# Substitutions in an antibody Fv against a WXG100 family protein

The target is a WXG100 family type VII secretion target from Gammaproteobacteria: MNKLNNITLTEYDFRQLNLMKETLGAYVENKIPLNVLIDRLRDLLDCLQDVNNEWKEQFYEHWLSLEQVYAVALDRNEPQSQYESYINDSVKGMDSLLGL

The starting antibody Fv is: VH: EVQLVESGGGLVQPGGSLRLSCAASGFTLSSYNMHWVRQAPGKGLEWVAEFISKFGFAYYADSVKGRFTISADTSKNTAYLQMNSLRAEDTAVYYCARDLYSYSSRGVRRYFAYWGQGTLVTVSS VL: DIQMTQSPSSLSASVGDRVTITCRASQSIDIFLAWYQQKPGKAPKLLIYSASTLQSGVPSRFSGSRSGTDFTLTISSLQPEDFATYYCQQGFGSRLTFGQGTKVEIK

Predicted starting complex, target first:
Amino acid sequence: MNKLNNITLTEYDFRQLNLMKETLGAYVENKIPLNVLIDRLRDLLDCLQDVNNEWKEQFYEHWLSLEQVYAVALDRNEPQSQYESYINDSVKGMDSLLGL
Amino acid sequence: EVQLVESGGGLVQPGGSLRLSCAASGFTLSSYNMHWVRQAPGKGLEWVAEFISKFGFAYYADSVKGRFTISADTSKNTAYLQMNSLRAEDTAVYYCARDLYSYSSRGVRRYFAYWGQGTLVTVSS
Amino acid sequence: DIQMTQSPSSLSASVGDRVTITCRASQSIDIFLAWYQQKPGKAPKLLIYSASTLQSGVPSRFSGSRSGTDFTLTISSLQPEDFATYYCQQGFGSRLTFGQGTKVEIK
Repeated sequence: MNKLNNITLTEYDFRQLNLMKETLGAYVENKIPLNVLIDRLRDLLDCLQDVNNEWKEQFYEHWLSLEQVYAVALDRNEPQSQYESYINDSVKGMDSLLGL
Repeated sequence: EVQLVESGGGLVQPGGSLRLSCAASGFTLSSYNMHWVRQAPGKGLEWVAEFISKFGFAYYADSVKGRFTISADTSKNTAYLQMNSLRAEDTAVYYCARDLYSYSSRGVRRYFAYWGQGTLVTVSS
Repeated sequence: DIQMTQSPSSLSASVGDRVTITCRASQSIDIFLAWYQQKPGKAPKLLIYSASTLQSGVPSRFSGSRSGTDFTLTISSLQPEDFATYYCQQGFGSRLTFGQGTKVEIK
């Protein structure tokens, strides 16, 4: 088992966290759109079993920021690129929290 | 000390308008998301609106969408709820509430750690 | 919208009793649930957030737990100041929702 923020991970959670990292990488490489990133990360976050609540809260804050950007851009009929700095900040925060 | 003080409630006829204010002290309004939550007499709590300070964007409950507008004036450290086309079912005590954490603390959001005292809105002929 | 169903709607209890209130979400909300206490004529008070984290200043007789979409607030030994109405609230969806409330009355 590996550790996340000094907490021992189950093999299941380690695999789920790696899937989250791969999903984030796919977005950064323009292989999936923002809405797909949001949906997949939500589902993977929900599947985590033994990751502590403080970590989940920090990750959720970044995830919620992406959801809000997507919602705002759709509501205002604006290109996603107008919110790029907010998206990049959240992606960096998630990448840091996934520190695999 | 964090304080929230609502004002602007009163009696108004159906179809009328009212603007509620939420004066904040002890924190910078623009660093937090702000909410309005209402409670009809003898009833439970109903979330009404969220102002997302980061984007100047708002979410609304379906029951008020299109009629209510949440906003903020950072120079006055005050949030507002503009209520138009009021209906009898809008009769309630209206609370403003602040999230537990600011953006900069990177903490949990959407838990109401701080509440005002409430202001009563009565929509009646 | 995510519906939050509380049970029971009311209960009667004595000082010293163990009280359990449940809240069920209509879909997954992970850990993102809060519990509030409200006394007549007062604003709600945050007790617990993130399903099980005790808010600062809240007595340790209050606890929260999660099993899937079922959430429980427990008061281990009811005190006179605990007679109030309790609400759960989900903080996961784009629109926030409360449970309908549970009134805890003196027996």

Binder residues are marked HC (heavy chain) or LC (light chain), and numbering is sequential along each chain. Every structure and binding outcome here comes from computation, not experiment.

The site is a helical surface. At one end, HC Phe55 and Phe57 of CDR-H2 meet a patch formed by target Gln68, Val69, Val72, Asp75, Tyr83 and Tyr86. CDR-H3 crosses target Glu57, Glu61 and Leu64, while the LC loops cover target Arg42, Asp46, Asn53, Lys56 and Tyr60.

## Step 1: HC Tyr59 to Asn

Changing HC Tyr59 to Asn in CDR-H2 leaves predicted binding essentially unchanged. The ring rests against target Gln68 and Ala71, whereas Asn finds no lasting partner, and the HC Gly107 backbone also loses its hydrogen bond to target Glu61. These contacts seem to contribute little. The starting design remains the current lead.

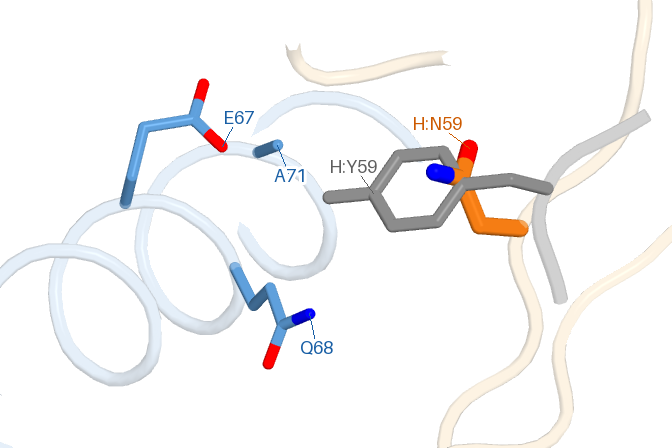
HC Tyr59 (gray) to Asn (orange), with target Glu67, Gln68 and Ala71 (blue). Only one of the repeated predictions is pictured each time, with dashes for its possible hydrogen bonds; a bond that most other predictions lack is treated as absent in the text.

## Step 2: HC Phe57 to Lys, LC Ser50 to Thr, LC Gly91 to Leu

With HC Phe57 to Lys, LC Ser50 to Thr and LC Gly91 to Leu, predicted binding is sharply reduced. In the lead, HC Phe57 lies against target Val72 and Asp75, LC Ser50 hydrogen-bonds to target Glu57, and the LC Gly91 backbone to target Tyr60. The variant cannot be placed reliably. Lost aromatic packing or crowding near target Tyr60 could be responsible, but the effects are not separable.

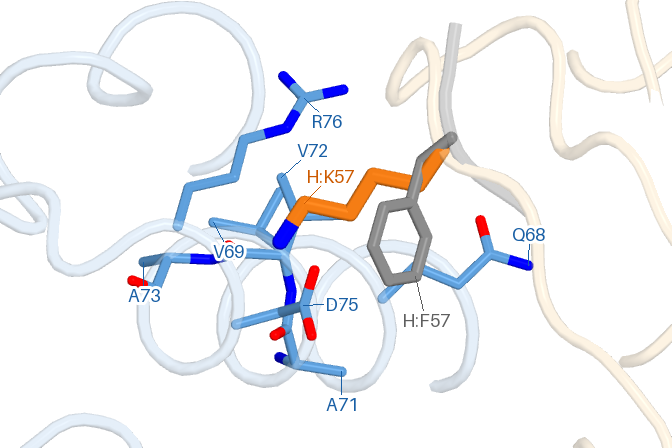
HC Phe57 to Lys, overlaid on the lead's pose, near target Val72, Asp75 and Arg76.

## Step 3: HC Phe55 to His, LC Ile31 to Asp

Pairing HC Phe55 to His with LC Ile31 to Asp greatly reduces predicted binding. HC Phe55 normally sits among target Val69, Val72, Tyr83 and Tyr86, and LC Ile31 of CDR-L1 touches target Asn53 and Lys56. No dependable pose emerges. Both substitutions make a packing residue more polar, so either could be costly.

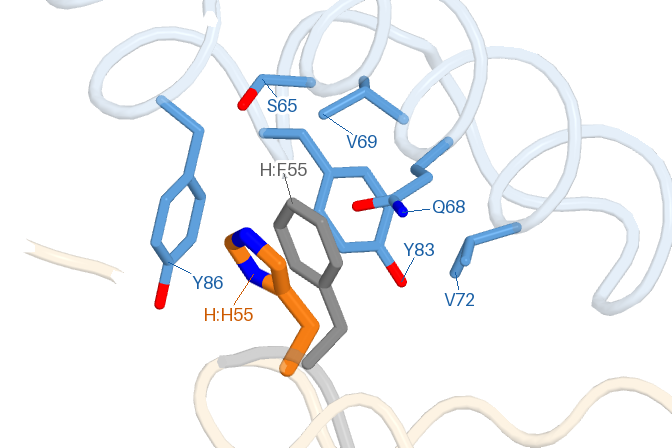
HC Phe55 to His, overlaid on the lead's pose, among target Val69, Val72, Tyr83 and Tyr86.

## Step 4: HC Ile52 to Leu, Gly107 to Pro, Val108 to Gly

Together, HC Ile52 to Leu, Gly107 to Pro and Val108 to Gly improve predicted binding. HC Leu52 keeps the contact with target Gln68. In CDR-H3, HC Pro107 settles against target Glu57, Gln58 and Glu61, and the backbone hydrogen bond to Glu61 passes from HC position 107 to Gly108. The valine's contact with target Glu57 goes, but HC Tyr111 now touches and hydrogen-bonds to that glutamate, and LC Phe32 reaches target Lys56.

A rigid proline beside a flexible glycine may seat the loop better, though no single substitution can take the credit. All three enter the current lead.

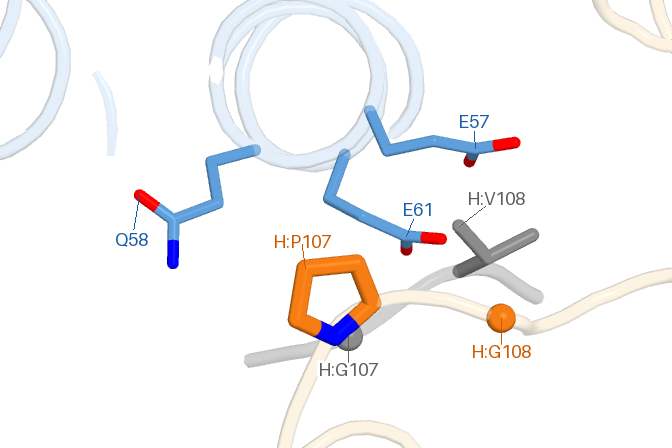
HC Gly107 to Pro and Val108 to Gly, beside target Glu57, Gln58 and Glu61.

## Step 5: HC Leu52 to Ile, HC Pro107 to Asp, LC Ser94 to Gly

Reverting HC Leu52 to Ile, alongside HC Pro107 to Asp and LC Ser94 to Gly, leaves predicted binding much reduced. In the lead, HC Leu52 contacts target Gln68 and LC Ser94 only grazes target Glu67. The new pose is uncertain, but Asp would put a negative charge where the proline meets target Glu57 and Glu61, making repulsion a plausible contributor.

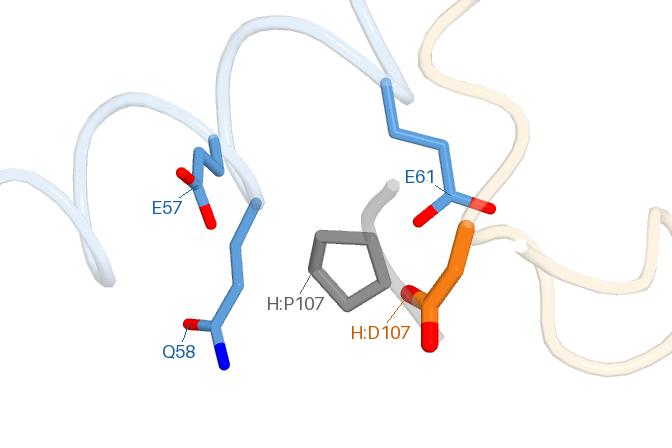
HC Pro107 to Asp, with target Glu57, Gln58 and Glu61.

## Step 6: LC Ser28 to Tyr

On its own, LC Ser28 to Tyr in CDR-L1 strongly reduces predicted binding. The serine hydrogen-bonds to target Asp46, and with tyrosine the complex has no trustworthy arrangement. The large ring probably cannot deliver its hydroxyl to the same spot.

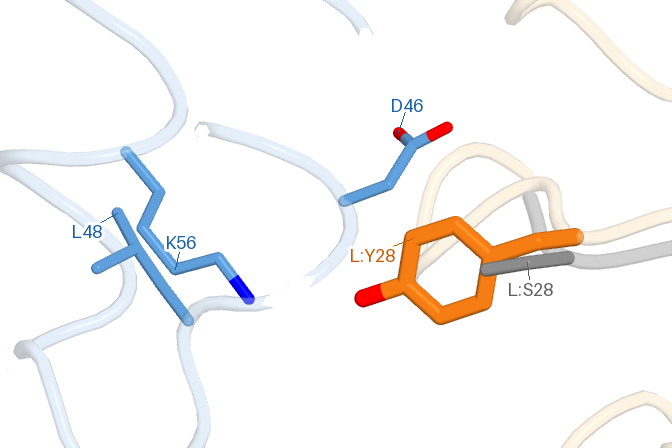
LC Ser28 to Tyr, near target Asp46, Leu48 and Lys56.

## Step 7: HC Ser104 to Gly, Arg109 to Leu

When HC Ser104 goes to Gly and HC Arg109 to Leu in CDR-H3, predicted binding is reduced. HC position 104 has no persistent target contact either way. The arginine holds target Glu61 through a salt bridge and hydrogen bonds, whereas leucine merely leans on it. HC Phe55 also loses target Val72, Arg76 and Tyr83, although HC Phe57 picks up Tyr83. The cost may therefore be spread over both loops.

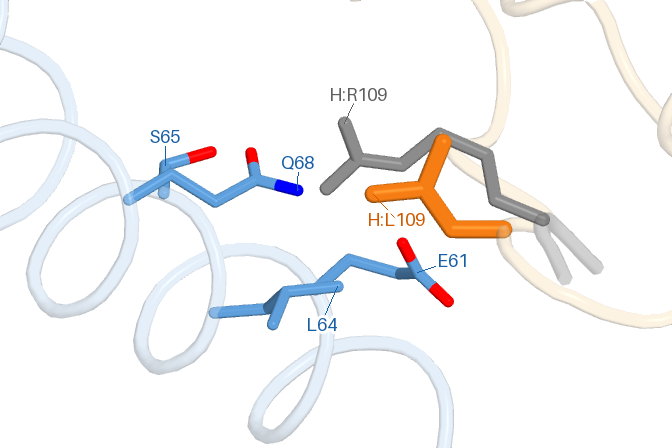
HC Arg109 to Leu, with target Glu61, Leu64, Ser65 and Gln68.

## Step 8: HC Leu52 to Thr, LC Ile31 to Glu

HC Leu52 to Thr with LC Ile31 to Glu brings a large reduction in predicted binding. The leucine contacts target Gln68, and the isoleucine target Asn53 and Lys56. Their replacements yield no reliable model. Glu might pair with target Lys56, but target Glu57 is also near, and both substitutions sacrifice nonpolar surface.

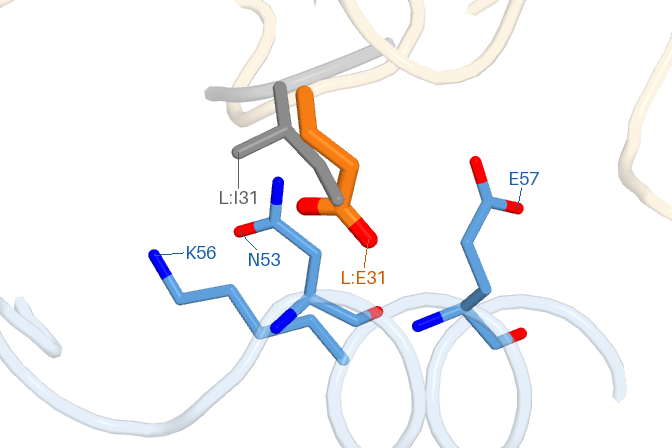
LC Ile31 to Glu, overlaid on the lead's pose, beside target Asn53, Lys56 and Glu57.

## Step 9: HC Phe55 to Lys, Tyr111 to Phe

After HC Phe55 to Lys and HC Tyr111 to Phe, predicted binding is severely reduced, and the binding mode is unresolved. Lysine would bring charge into the target's valine and tyrosine patch, while HC Phe111 lacks the hydroxyl for bonding to target Glu57. The first looks more disruptive, though neither is tested alone.

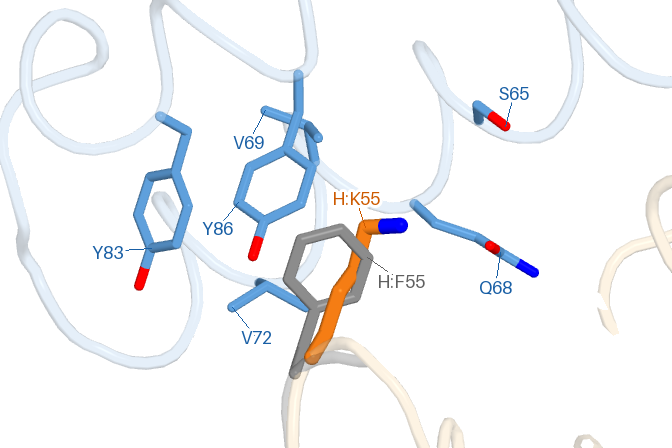
HC Phe55 to Lys, overlaid on the lead's pose, among target Val69, Val72, Tyr83 and Tyr86.

## Step 10: HC Arg109 to Leu

Taken alone, HC Arg109 to Leu reduces predicted binding. The salt bridge and hydrogen bonds to target Glu61 give way to leucine packing against target Glu57. HC Tyr111 lets go of that glutamate, and HC Arg106 forms a salt bridge to it. In this loop, the exchange apparently falls short of replacing the arginine.

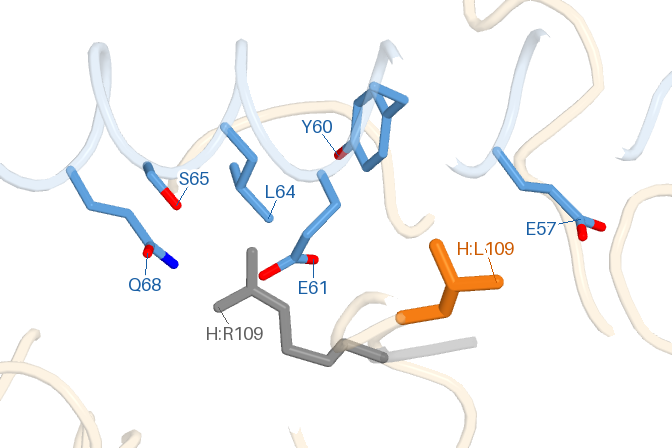
HC Arg109 to Leu, near target Glu57, Tyr60, Glu61 and Leu64.

## Step 11: HC Arg109 to Gly, LC Ile31 to Tyr

Combining HC Arg109 to Gly and LC Ile31 to Tyr reduces predicted binding steeply, leaving no convincing pose. Glycine removes the side chain that pairs with target Glu61, and tyrosine may be too bulky against target Asn53 and Lys56. Either or both could matter.

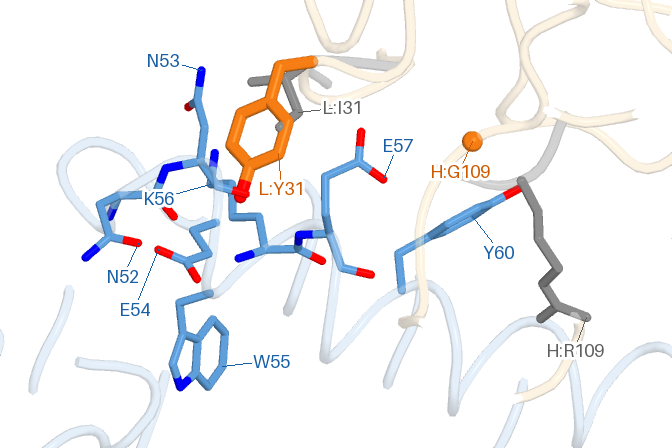
LC Ile31 to Tyr and HC Arg109 to Gly, overlaid on the lead's pose, with target Asn53, Lys56, Glu57 and Tyr60.

## Step 12: HC Lys54 to Ile

With HC Lys54 changed to Ile in CDR-H2, predicted binding is greatly reduced. The lysine lies against target Tyr86, and the isoleucine variant cannot be positioned with confidence. A long, flexible chain may suit that ring better than a branched one, but this contact hardly explains so large a loss.

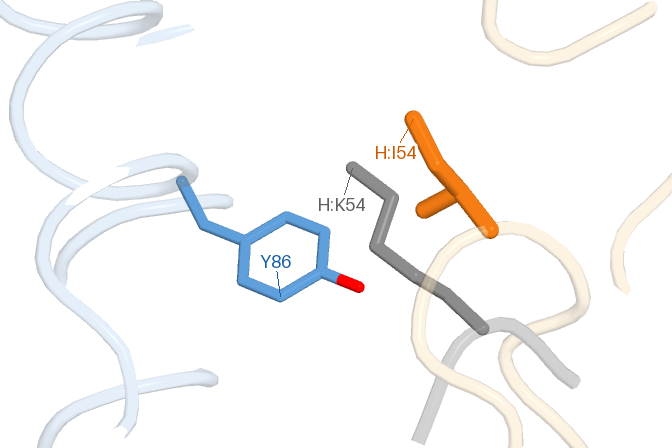
HC Lys54 to Ile, beside target Tyr86.

## Step 13: HC Tyr101 to Gly, Arg109 to Leu

When HC Tyr101 to Gly accompanies HC Arg109 to Leu, predicted binding is improved. The leucine now spans target Glu57, Tyr60 and Glu61, although the arginine's polar bonds are gone and HC Tyr111 again releases target Glu57.

Comparison with step 10 shows that HC Gly101 makes the difference when leucine is present. Neither residue at that position steadily touches the target, so the effect is presumably indirect, perhaps through the shape of CDR-H3. Both substitutions join the current lead.

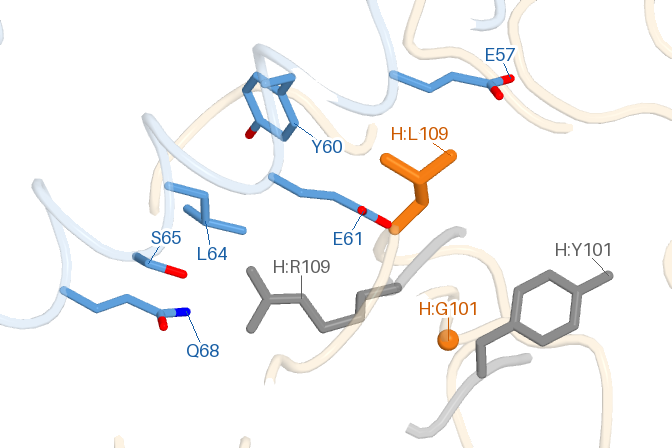
HC Arg109 to Leu and Tyr101 to Gly, with target Glu57, Tyr60, Glu61 and Leu64.

## Step 14: LC Phe92 to Trp

LC Phe92 to Trp in CDR-L3 improves predicted binding. Tryptophan preserves the packing against target Arg42 and Tyr60 and the backbone hydrogen bond to Tyr60, while extending to target Leu45 and Asp46. LC Asp30 also comes into contact with target Asp46. The larger ring seems to cover surface that phenylalanine leaves open, and it is carried forward.

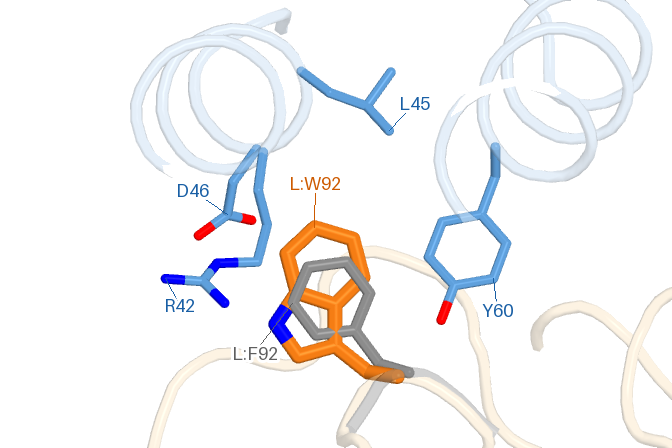
LC Phe92 to Trp, among target Arg42, Leu45, Asp46 and Tyr60.

## Step 15: HC Leu109 to Gly

With HC Leu109 to Gly, predicted binding is reduced. Packing against target Glu57 and Glu61 is traded for backbone hydrogen bonds from HC Gly108 and Gly109 to Glu57, which LC Phe32 also touches. Meanwhile HC Arg110 loses its bond to target Tyr60, HC Tyr59 leaves target Ala71, and LC Asp30 no longer rests on target Asp46. The new bonds apparently cannot make up for these losses, so leucine stays.

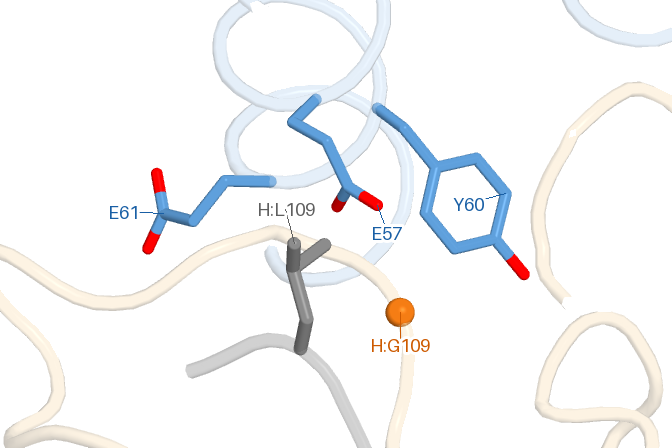
HC Leu109 to Gly, with target Glu57, Tyr60 and Glu61.

## The final design

The best design is the lead from step 14, with predicted binding greatly improved over the start. It carries HC Ile52 to Leu, Tyr101 to Gly, Gly107 to Pro, Val108 to Gly and Arg109 to Leu, plus LC Phe92 to Trp.

Its sequence is: VH: EVQLVESGGGLVQPGGSLRLSCAASGFTLSSYNMHWVRQAPGKGLEWVAEFLSKFGFAYYADSVKGRFTISADTSKNTAYLQMNSLRAEDTAVYYCARDLGSYSSRPGLRYFAYWGQGTLVTVSS VL: DIQMTQSPSSLSASVGDRVTITCRASQSIDIFLAWYQQKPGKAPKLLIYSASTLQSGVPSRFSGSRSGTDFTLTISSLQPEDFATYYCQQGWGSRLTFGQGTKVEIK

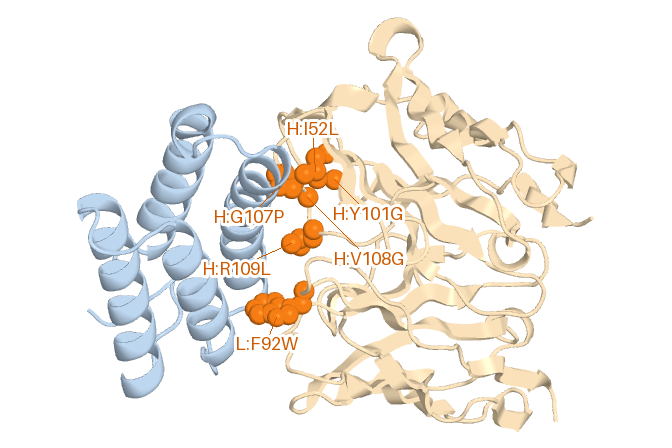
The final complex, with the target pale blue, the binder pale orange and the side chains that differ from the start as orange spheres.

## What this target wants from a binder

The predictions favor aromatic packing at both ends of the site: HC Phe55 and Phe57 around target Val72, and LC Trp92 across target Arg42, Leu45, Asp46 and Tyr60. They also favor a small hydrogen-bonding serine at LC 28 and lysine at HC 54, where tyrosine and isoleucine, respectively, are very costly. HC Tyr59 appears less important.

Over target Glu57 and Glu61, the preference depends on the whole CDR-H3 loop. HC Pro107 and Gly108 are favored as a set with HC Leu52. At HC 109, arginine outperforms leucine alongside HC Tyr101, yet leucine with HC Gly101 surpasses both, and trimming it to glycine loses ground. In the final model, HC Arg106 supplies the salt bridge to target Glu61 and HC Arg110 engages target Tyr60 and Leu64.

The predictions argue against polar or charged replacements for the CDR-H2 phenylalanines, an acid at HC 107, and acidic or bulky replacements for LC Ile31, although each of these warnings rests on combined substitutions.